Engineer: A helical valine sits amid the nanobody's hydrophobic side chains at this site on the target, a DUF4183 domain-containing protein from Bacillus.

The target sequence: MNYKNRYPDCSPKRPLAILLPSHKSVENIMYHAIAKQDQFIYTNSDGLSEYNSSSILSPVEVSYFNLFINGVIQPLNTYQVESGKLTLLSENPPLAHTPITLQFIKLF

The starting nanobody: QLQLVESGGGLVQAGGSLRLSCTASGSAFMMGWFRQGPGKEREFVAVINIVLGQTYYVDSVKGRFTISRDNAKNTLYLQMNSLKSEDTAVYYCAARPSIFHLGFYWGKGTRVTVSS

How do they meet?

Analyst: Every structure and binding effect here is computed, not measured. Numbering is sequential along each chain, with no antibody scheme. That valine, V60, lies against binder F44, V47 and F104. The binder's third variable loop, CDR3, covers target V62, S63 and K106 to F108, while CDR2 reaches target L76.

Engineer: What does I99N do in CDR3?

Analyst: Predicted affinity decreases. Binder I99 rests against target S63 and L107, and its backbone hydrogen-bonds to S63. Polar asparagine probably suits the leucine poorly, though the variant has no reliable pose to confirm that.

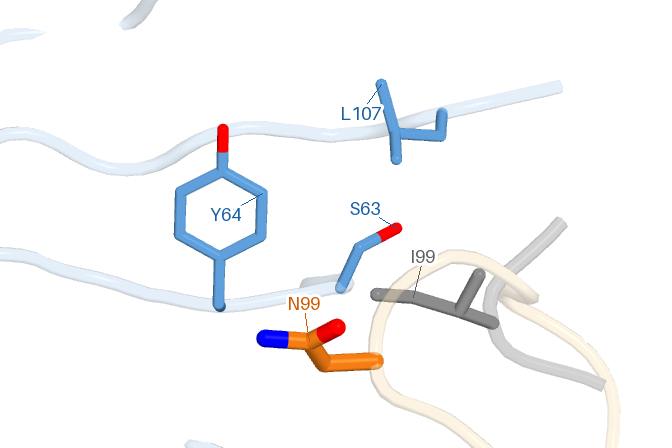
I99N beside target S63, Y64 and L107, with the old side chain gray, the new one orange and target residues blue. The close-ups each come from a single predicted structure, whose polar contacts are dashed; the discussion ignores those that don't recur across predictions.

Engineer: And Y56V+I99H?

Analyst: It ranks far worse, with no dependable pose. Binder Y56, just past CDR2, normally lies against target P59 and F65. Valine removes that ring while histidine makes position 99 more polar, and either could be responsible.

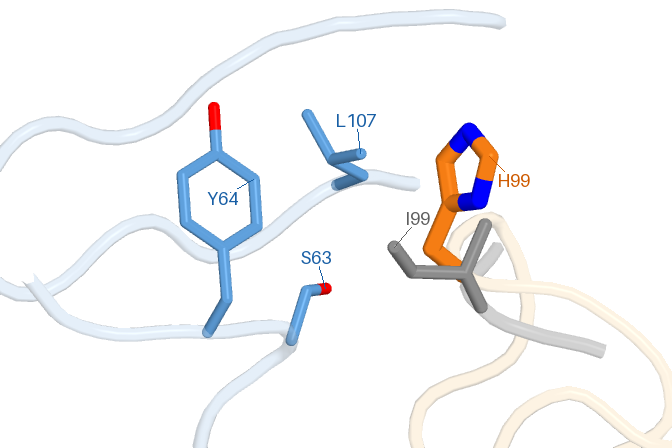
I99H with target S63, Y64 and L107.

Engineer: How does Y56N+L102F fare?

Analyst: Predicted affinity falls, and the pose shifts. Binder N56 keeps target P59 but loses F65. In CDR3, L102 touches target V62, K106 and F108, whereas phenylalanine meets L107 and F108. Binder Q54 and T55 gain hydrogen bonds to target Y79 and Q80, but I99 loses its contacts, apparently a poor trade.

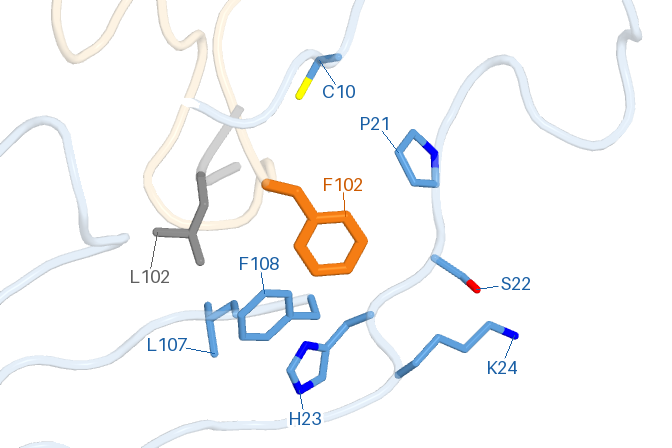
L102F, with the old binder laid onto the new pose, near target residues including K24, L107 and F108.

Engineer: What about F104L, late in CDR3?

Analyst: Predicted affinity drops sharply. The phenylalanine covers target V60, and with leucine the binder cannot be placed confidently. Leucine is hydrophobic too, so the ring's breadth or shape seems to matter.

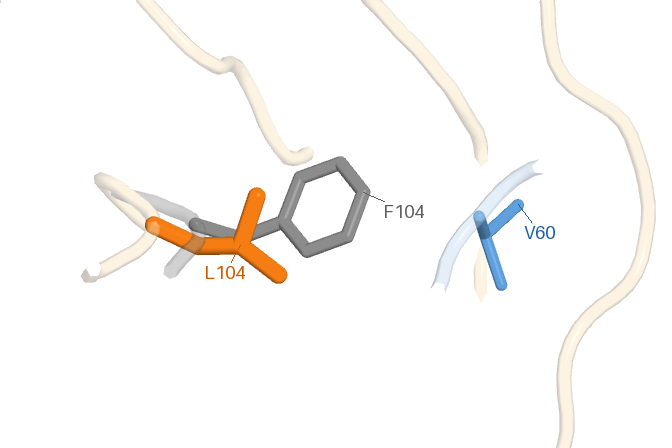
F104L laid onto the earlier pose, beside target V60.

Engineer: And F29P+F104Y?

Analyst: This variant ranks worse, and its pose is uncertain. Binder F29, in CDR1, only grazes target S63, but proline could distort the loop. Tyrosine keeps a ring for target V60 while adding a hydroxyl that may be costly to bury. The effects cannot be separated.

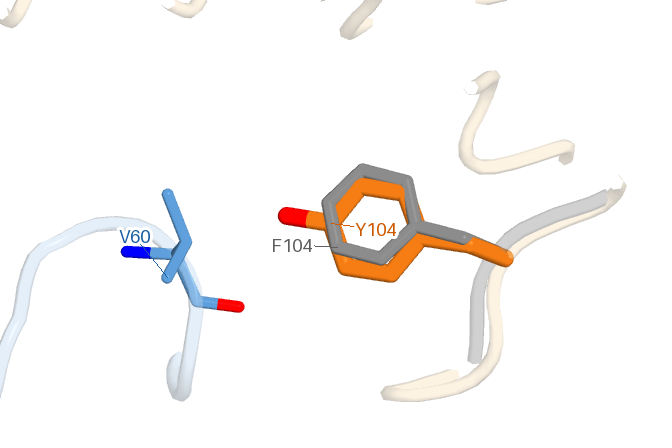
F104Y laid onto the earlier pose, beside target V60.

Engineer: What comes of F29H+I99V?

Analyst: Predicted affinity decreases. Histidine brushes target S63 as phenylalanine does. Valine keeps the backbone hydrogen bond to S63 but loses the packing against S63 and L107. That loss may outweigh a new hydrogen bond from binder R96 to the target's V60 backbone, although F29H could contribute.

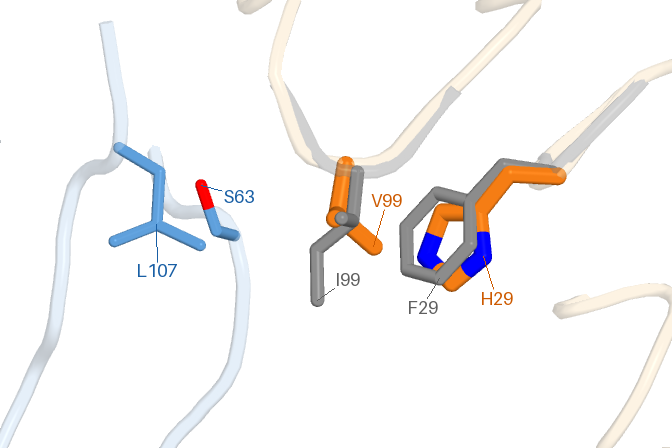
F29H+I99V with target S63 and L107, the old binder laid onto the new pose.

Engineer: How about M30W+Y56F?

Analyst: It ranks far worse and yields no trustworthy pose. Binder M30, in CDR1, lightly touches target P59, and tryptophan may be too bulky there. Y56F removes the hydroxyl from the ring lying against target P59 and F65. This pair alone cannot apportion the blame.

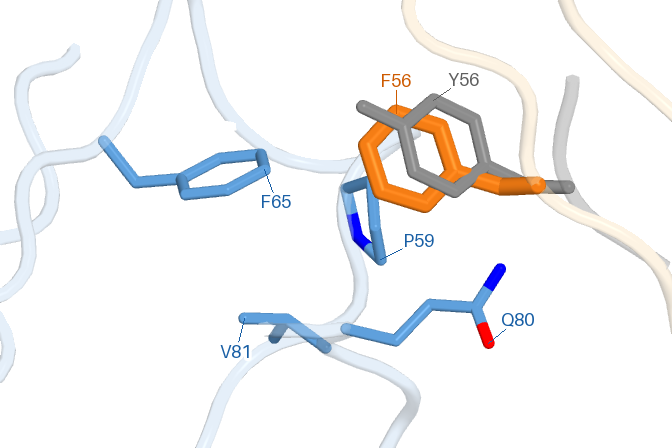
Y56F among target P59, F65, Q80 and V81.

Engineer: What does A28S do in CDR1?

Analyst: Predicted affinity is essentially unchanged. Neither alanine nor serine makes lasting contact with the target, so the hydroxyl presumably has little to act on. The starting design remains the incumbent, the best so far.

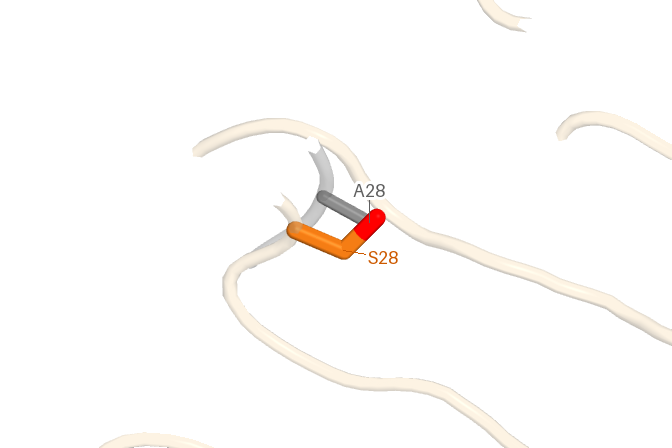
A28S, with no target residue near enough to draw.

Engineer: And L52N in CDR2?

Analyst: Predicted affinity rises, making this the incumbent. The leucine leans on target L76, whereas asparagine scarcely reaches it, so the contacts do not explain the gain. A polar residue may simply sit more comfortably at this edge of the interface.

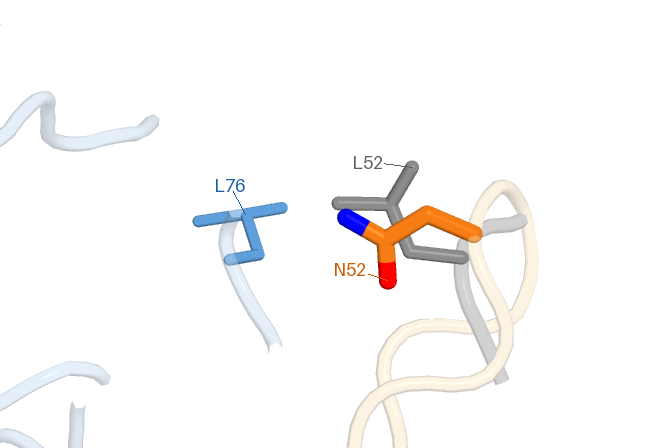
L52N beside target L76.

Engineer: With L52N carried forward, what does M30W do?

Analyst: Predicted affinity falls steeply. The methionine skims target P59 and V60, and tryptophan leaves no reliable pose. This swap is therefore damaging without Y56F, plausibly because a rigid indole cannot fit where a flexible chain does. Light contact need not mean spare room.

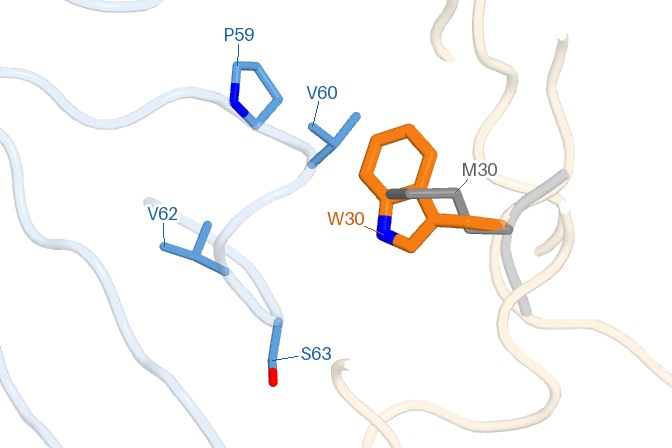
M30W with target P59, V60, V62 and S63.

Engineer: What about G103D in CDR3?

Analyst: It ranks better and joins L52N in the incumbent. Neither residue steadily touches the target, but binder R96, already hydrogen-bonded to the backbone of target V62, now bonds to that of V60 too. Replacing flexible glycine may steady the loop and help position the arginine.

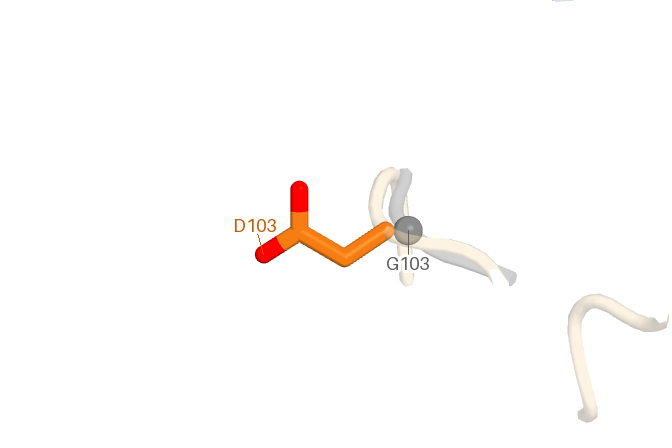
G103D, with no target residue close enough to show.

Engineer: How does I99P compare?

Analyst: Predicted affinity decreases. Proline preserves the backbone hydrogen bond to target S63 but, like valine, gives up the packing on S63 and L107. Isoleucine's reach appears to add something the backbone bond cannot supply.

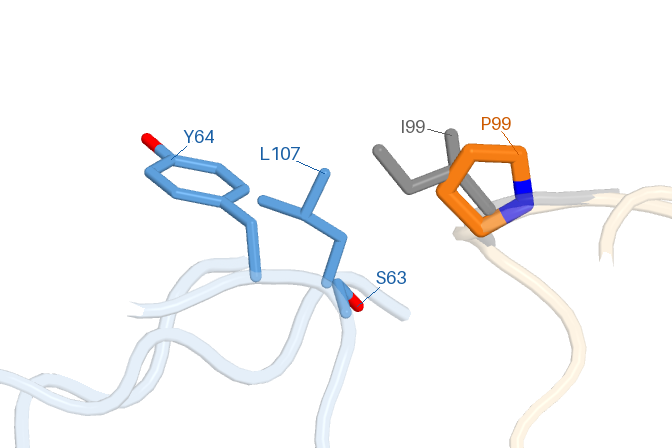
I99P near target S63, Y64 and L107.

Engineer: And L102K?

Analyst: That ranks worse. Lysine retains target F108 but loses V62 and K106, although binder F29 now settles against target S63. A positive charge near target K106 is probably unwelcome, whereas leucine can lie along that lysine's hydrocarbon stem.

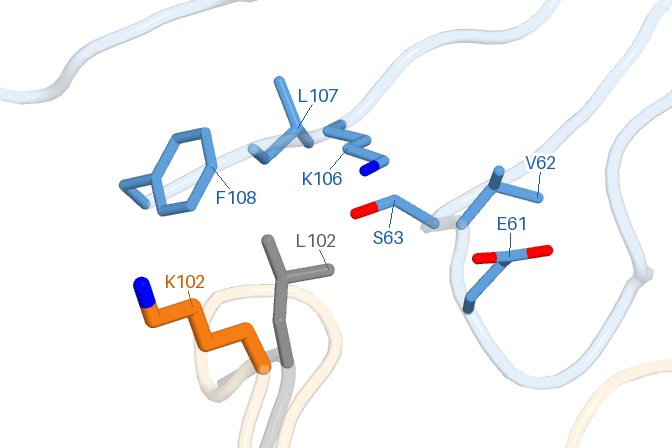
L102K with target residues including V62, K106 and F108.

Engineer: What happens with Q54M+L102Y?

Analyst: There is a large fall in predicted affinity, and the pose is unresolved. Binder Q54 has only glancing contact with target L76 in the incumbent, while L102 nestles among target V62, K106 and F108. Tyrosine may crowd that patch, but an effect of methionine cannot be excluded.

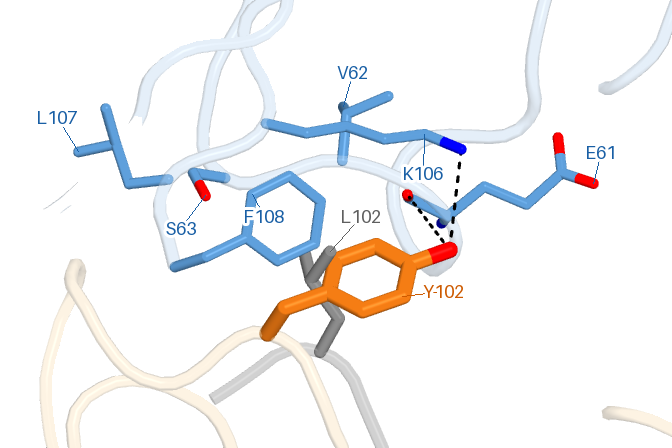
L102Y with target residues including V62, K106 and F108.

Engineer: What does H101E do in CDR3?

Analyst: The ranking holds about level, so the incumbent stays. Histidine has no persistent target contact, and glutamate merely brushes target L107, which suggests a largely exposed position that tolerates charge.

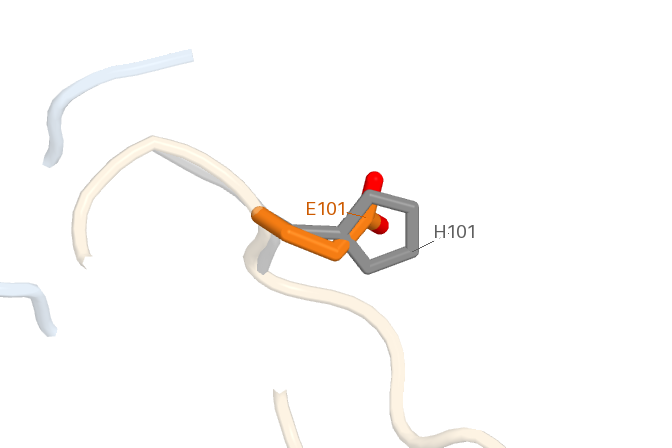
H101E, with no target residue within drawing range.

Engineer: And R96I+I99T?

Analyst: Predicted affinity decreases greatly, and no convincing pose emerges. Isoleucine's side chain cannot replace the arginine's hydrogen bonds to the backbone of target V60 and V62. Threonine offers target S63 and L107 a shorter, more polar partner. Both losses could matter.

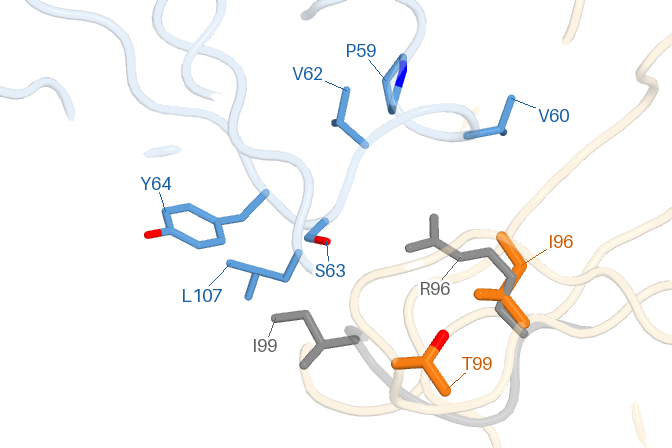
R96I+I99T laid onto the earlier pose, near target residues including V60, V62, S63 and L107.

Engineer: How does H101E+F104W fare?

Analyst: Predicted affinity increases, and both swaps enter the incumbent. Tryptophan still covers target V60 and also hydrogen-bonds to its backbone, which an indole NH can do and a phenyl ring cannot. Binder Y56 gains contact with V60 as well, while E101 just grazes target L107. Since H101E alone is neutral, tryptophan probably drives the gain, though the swaps may cooperate.

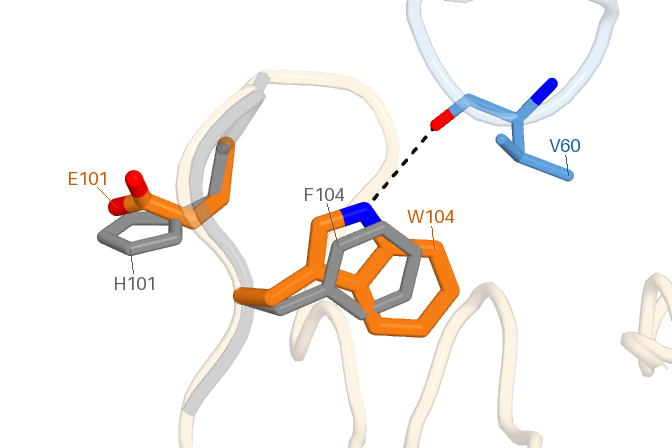
H101E+F104W with target V60.

Engineer: What about L102M?

Analyst: Predicted affinity barely moves, and leucine stays. In this incumbent, L102 contacts target K106 and F108, and methionine adds V62 and S63. Binder M30 and F100 also gain packing on target V60 and F108 respectively, but W104 loses its hydrogen bond. The changes may cancel out.

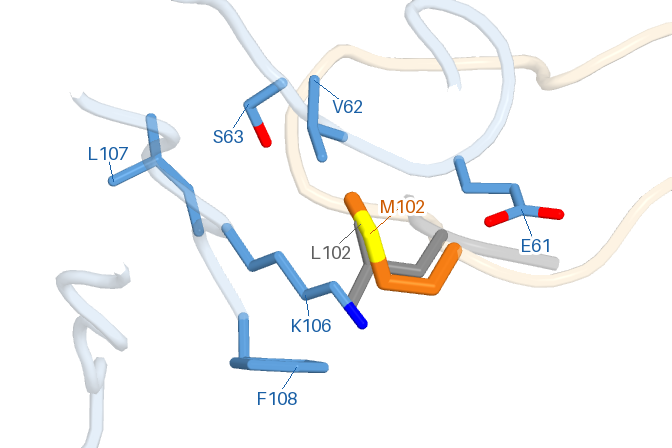
L102M with target residues including V62, S63, K106 and F108.

Engineer: And E101Q+L102V?

Analyst: It ranks far worse. Glutamine loses the faint touch on target L107, and valine keeps target F108 but not K106. Target V60 also loses its contact with binder Y56 and its hydrogen bond from W104. The shorter, branched valine may unsettle the loop, but neither swap is isolated.

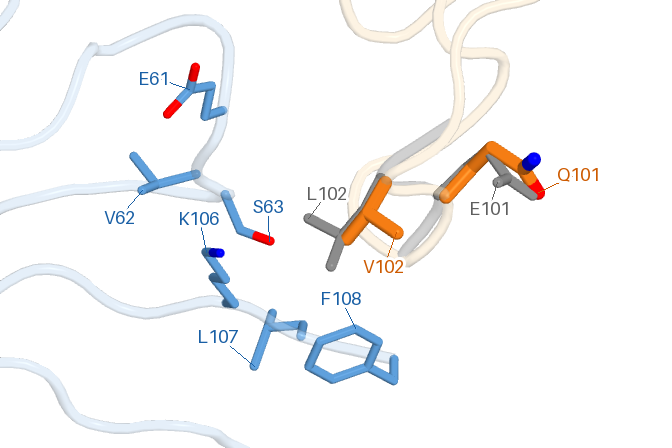
E101Q+L102V with target residues including K106, L107 and F108.

Engineer: Which design is best overall?

Analyst: L52N+H101E+G103D+F104W, which ranks far better than the start, with moderate confidence in its predicted interface.

Its sequence: QLQLVESGGGLVQAGGSLRLSCTASGSAFMMGWFRQGPGKEREFVAVINIVNGQTYYVDSVKGRFTISRDNAKNTLYLQMNSLKSEDTAVYYCAARPSIFELDWYWGKGTRVTVSS

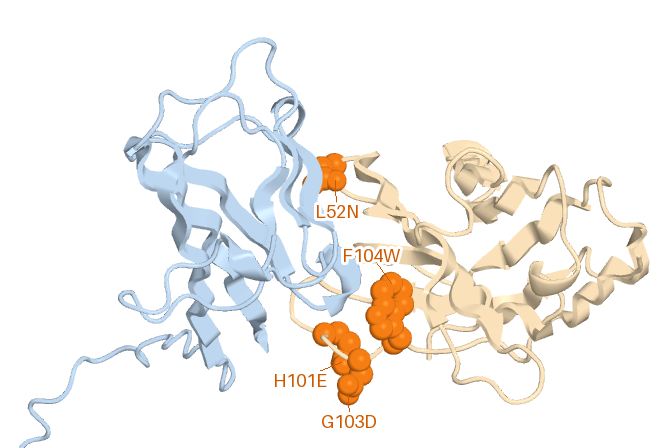
The whole final complex, with the target pale blue, the binder pale orange and side chains that differ from the start as orange spheres.

Engineer: What does this target want from a binder?

Analyst: The predictions favor surrounding target V60 with hydrophobic side chains while hydrogen-bonding to the backbone there. Binder F44, V47 and Y56 provide packing, with Y56 also covering target P59 and F65. R96 bonds to the backbone of target V60 and V62, and tryptophan at 104 both packs and bonds.

Along the target's strands, they favor isoleucine at binder position 99 against S63 and L107, and leucine or methionine at 102 against K106 and F108. Binder F100 rests on target K24 and L107, and binder K62 forms a salt bridge with target E82, which also lies near the like-charged binder D59, but no variant probes those positions. Outside the main contacts, asparagine at binder 52 and aspartate at 103 are preferred, and glutamate at 101 is tolerated.

The predictions argue against tryptophan at binder 30, shorter or polar residues at 99, lysine at 102 and leucine at 104. Replacing Y56 or R96, or putting valine or an aromatic ring at 102, also looks unfavorable, though that evidence comes only from paired swaps.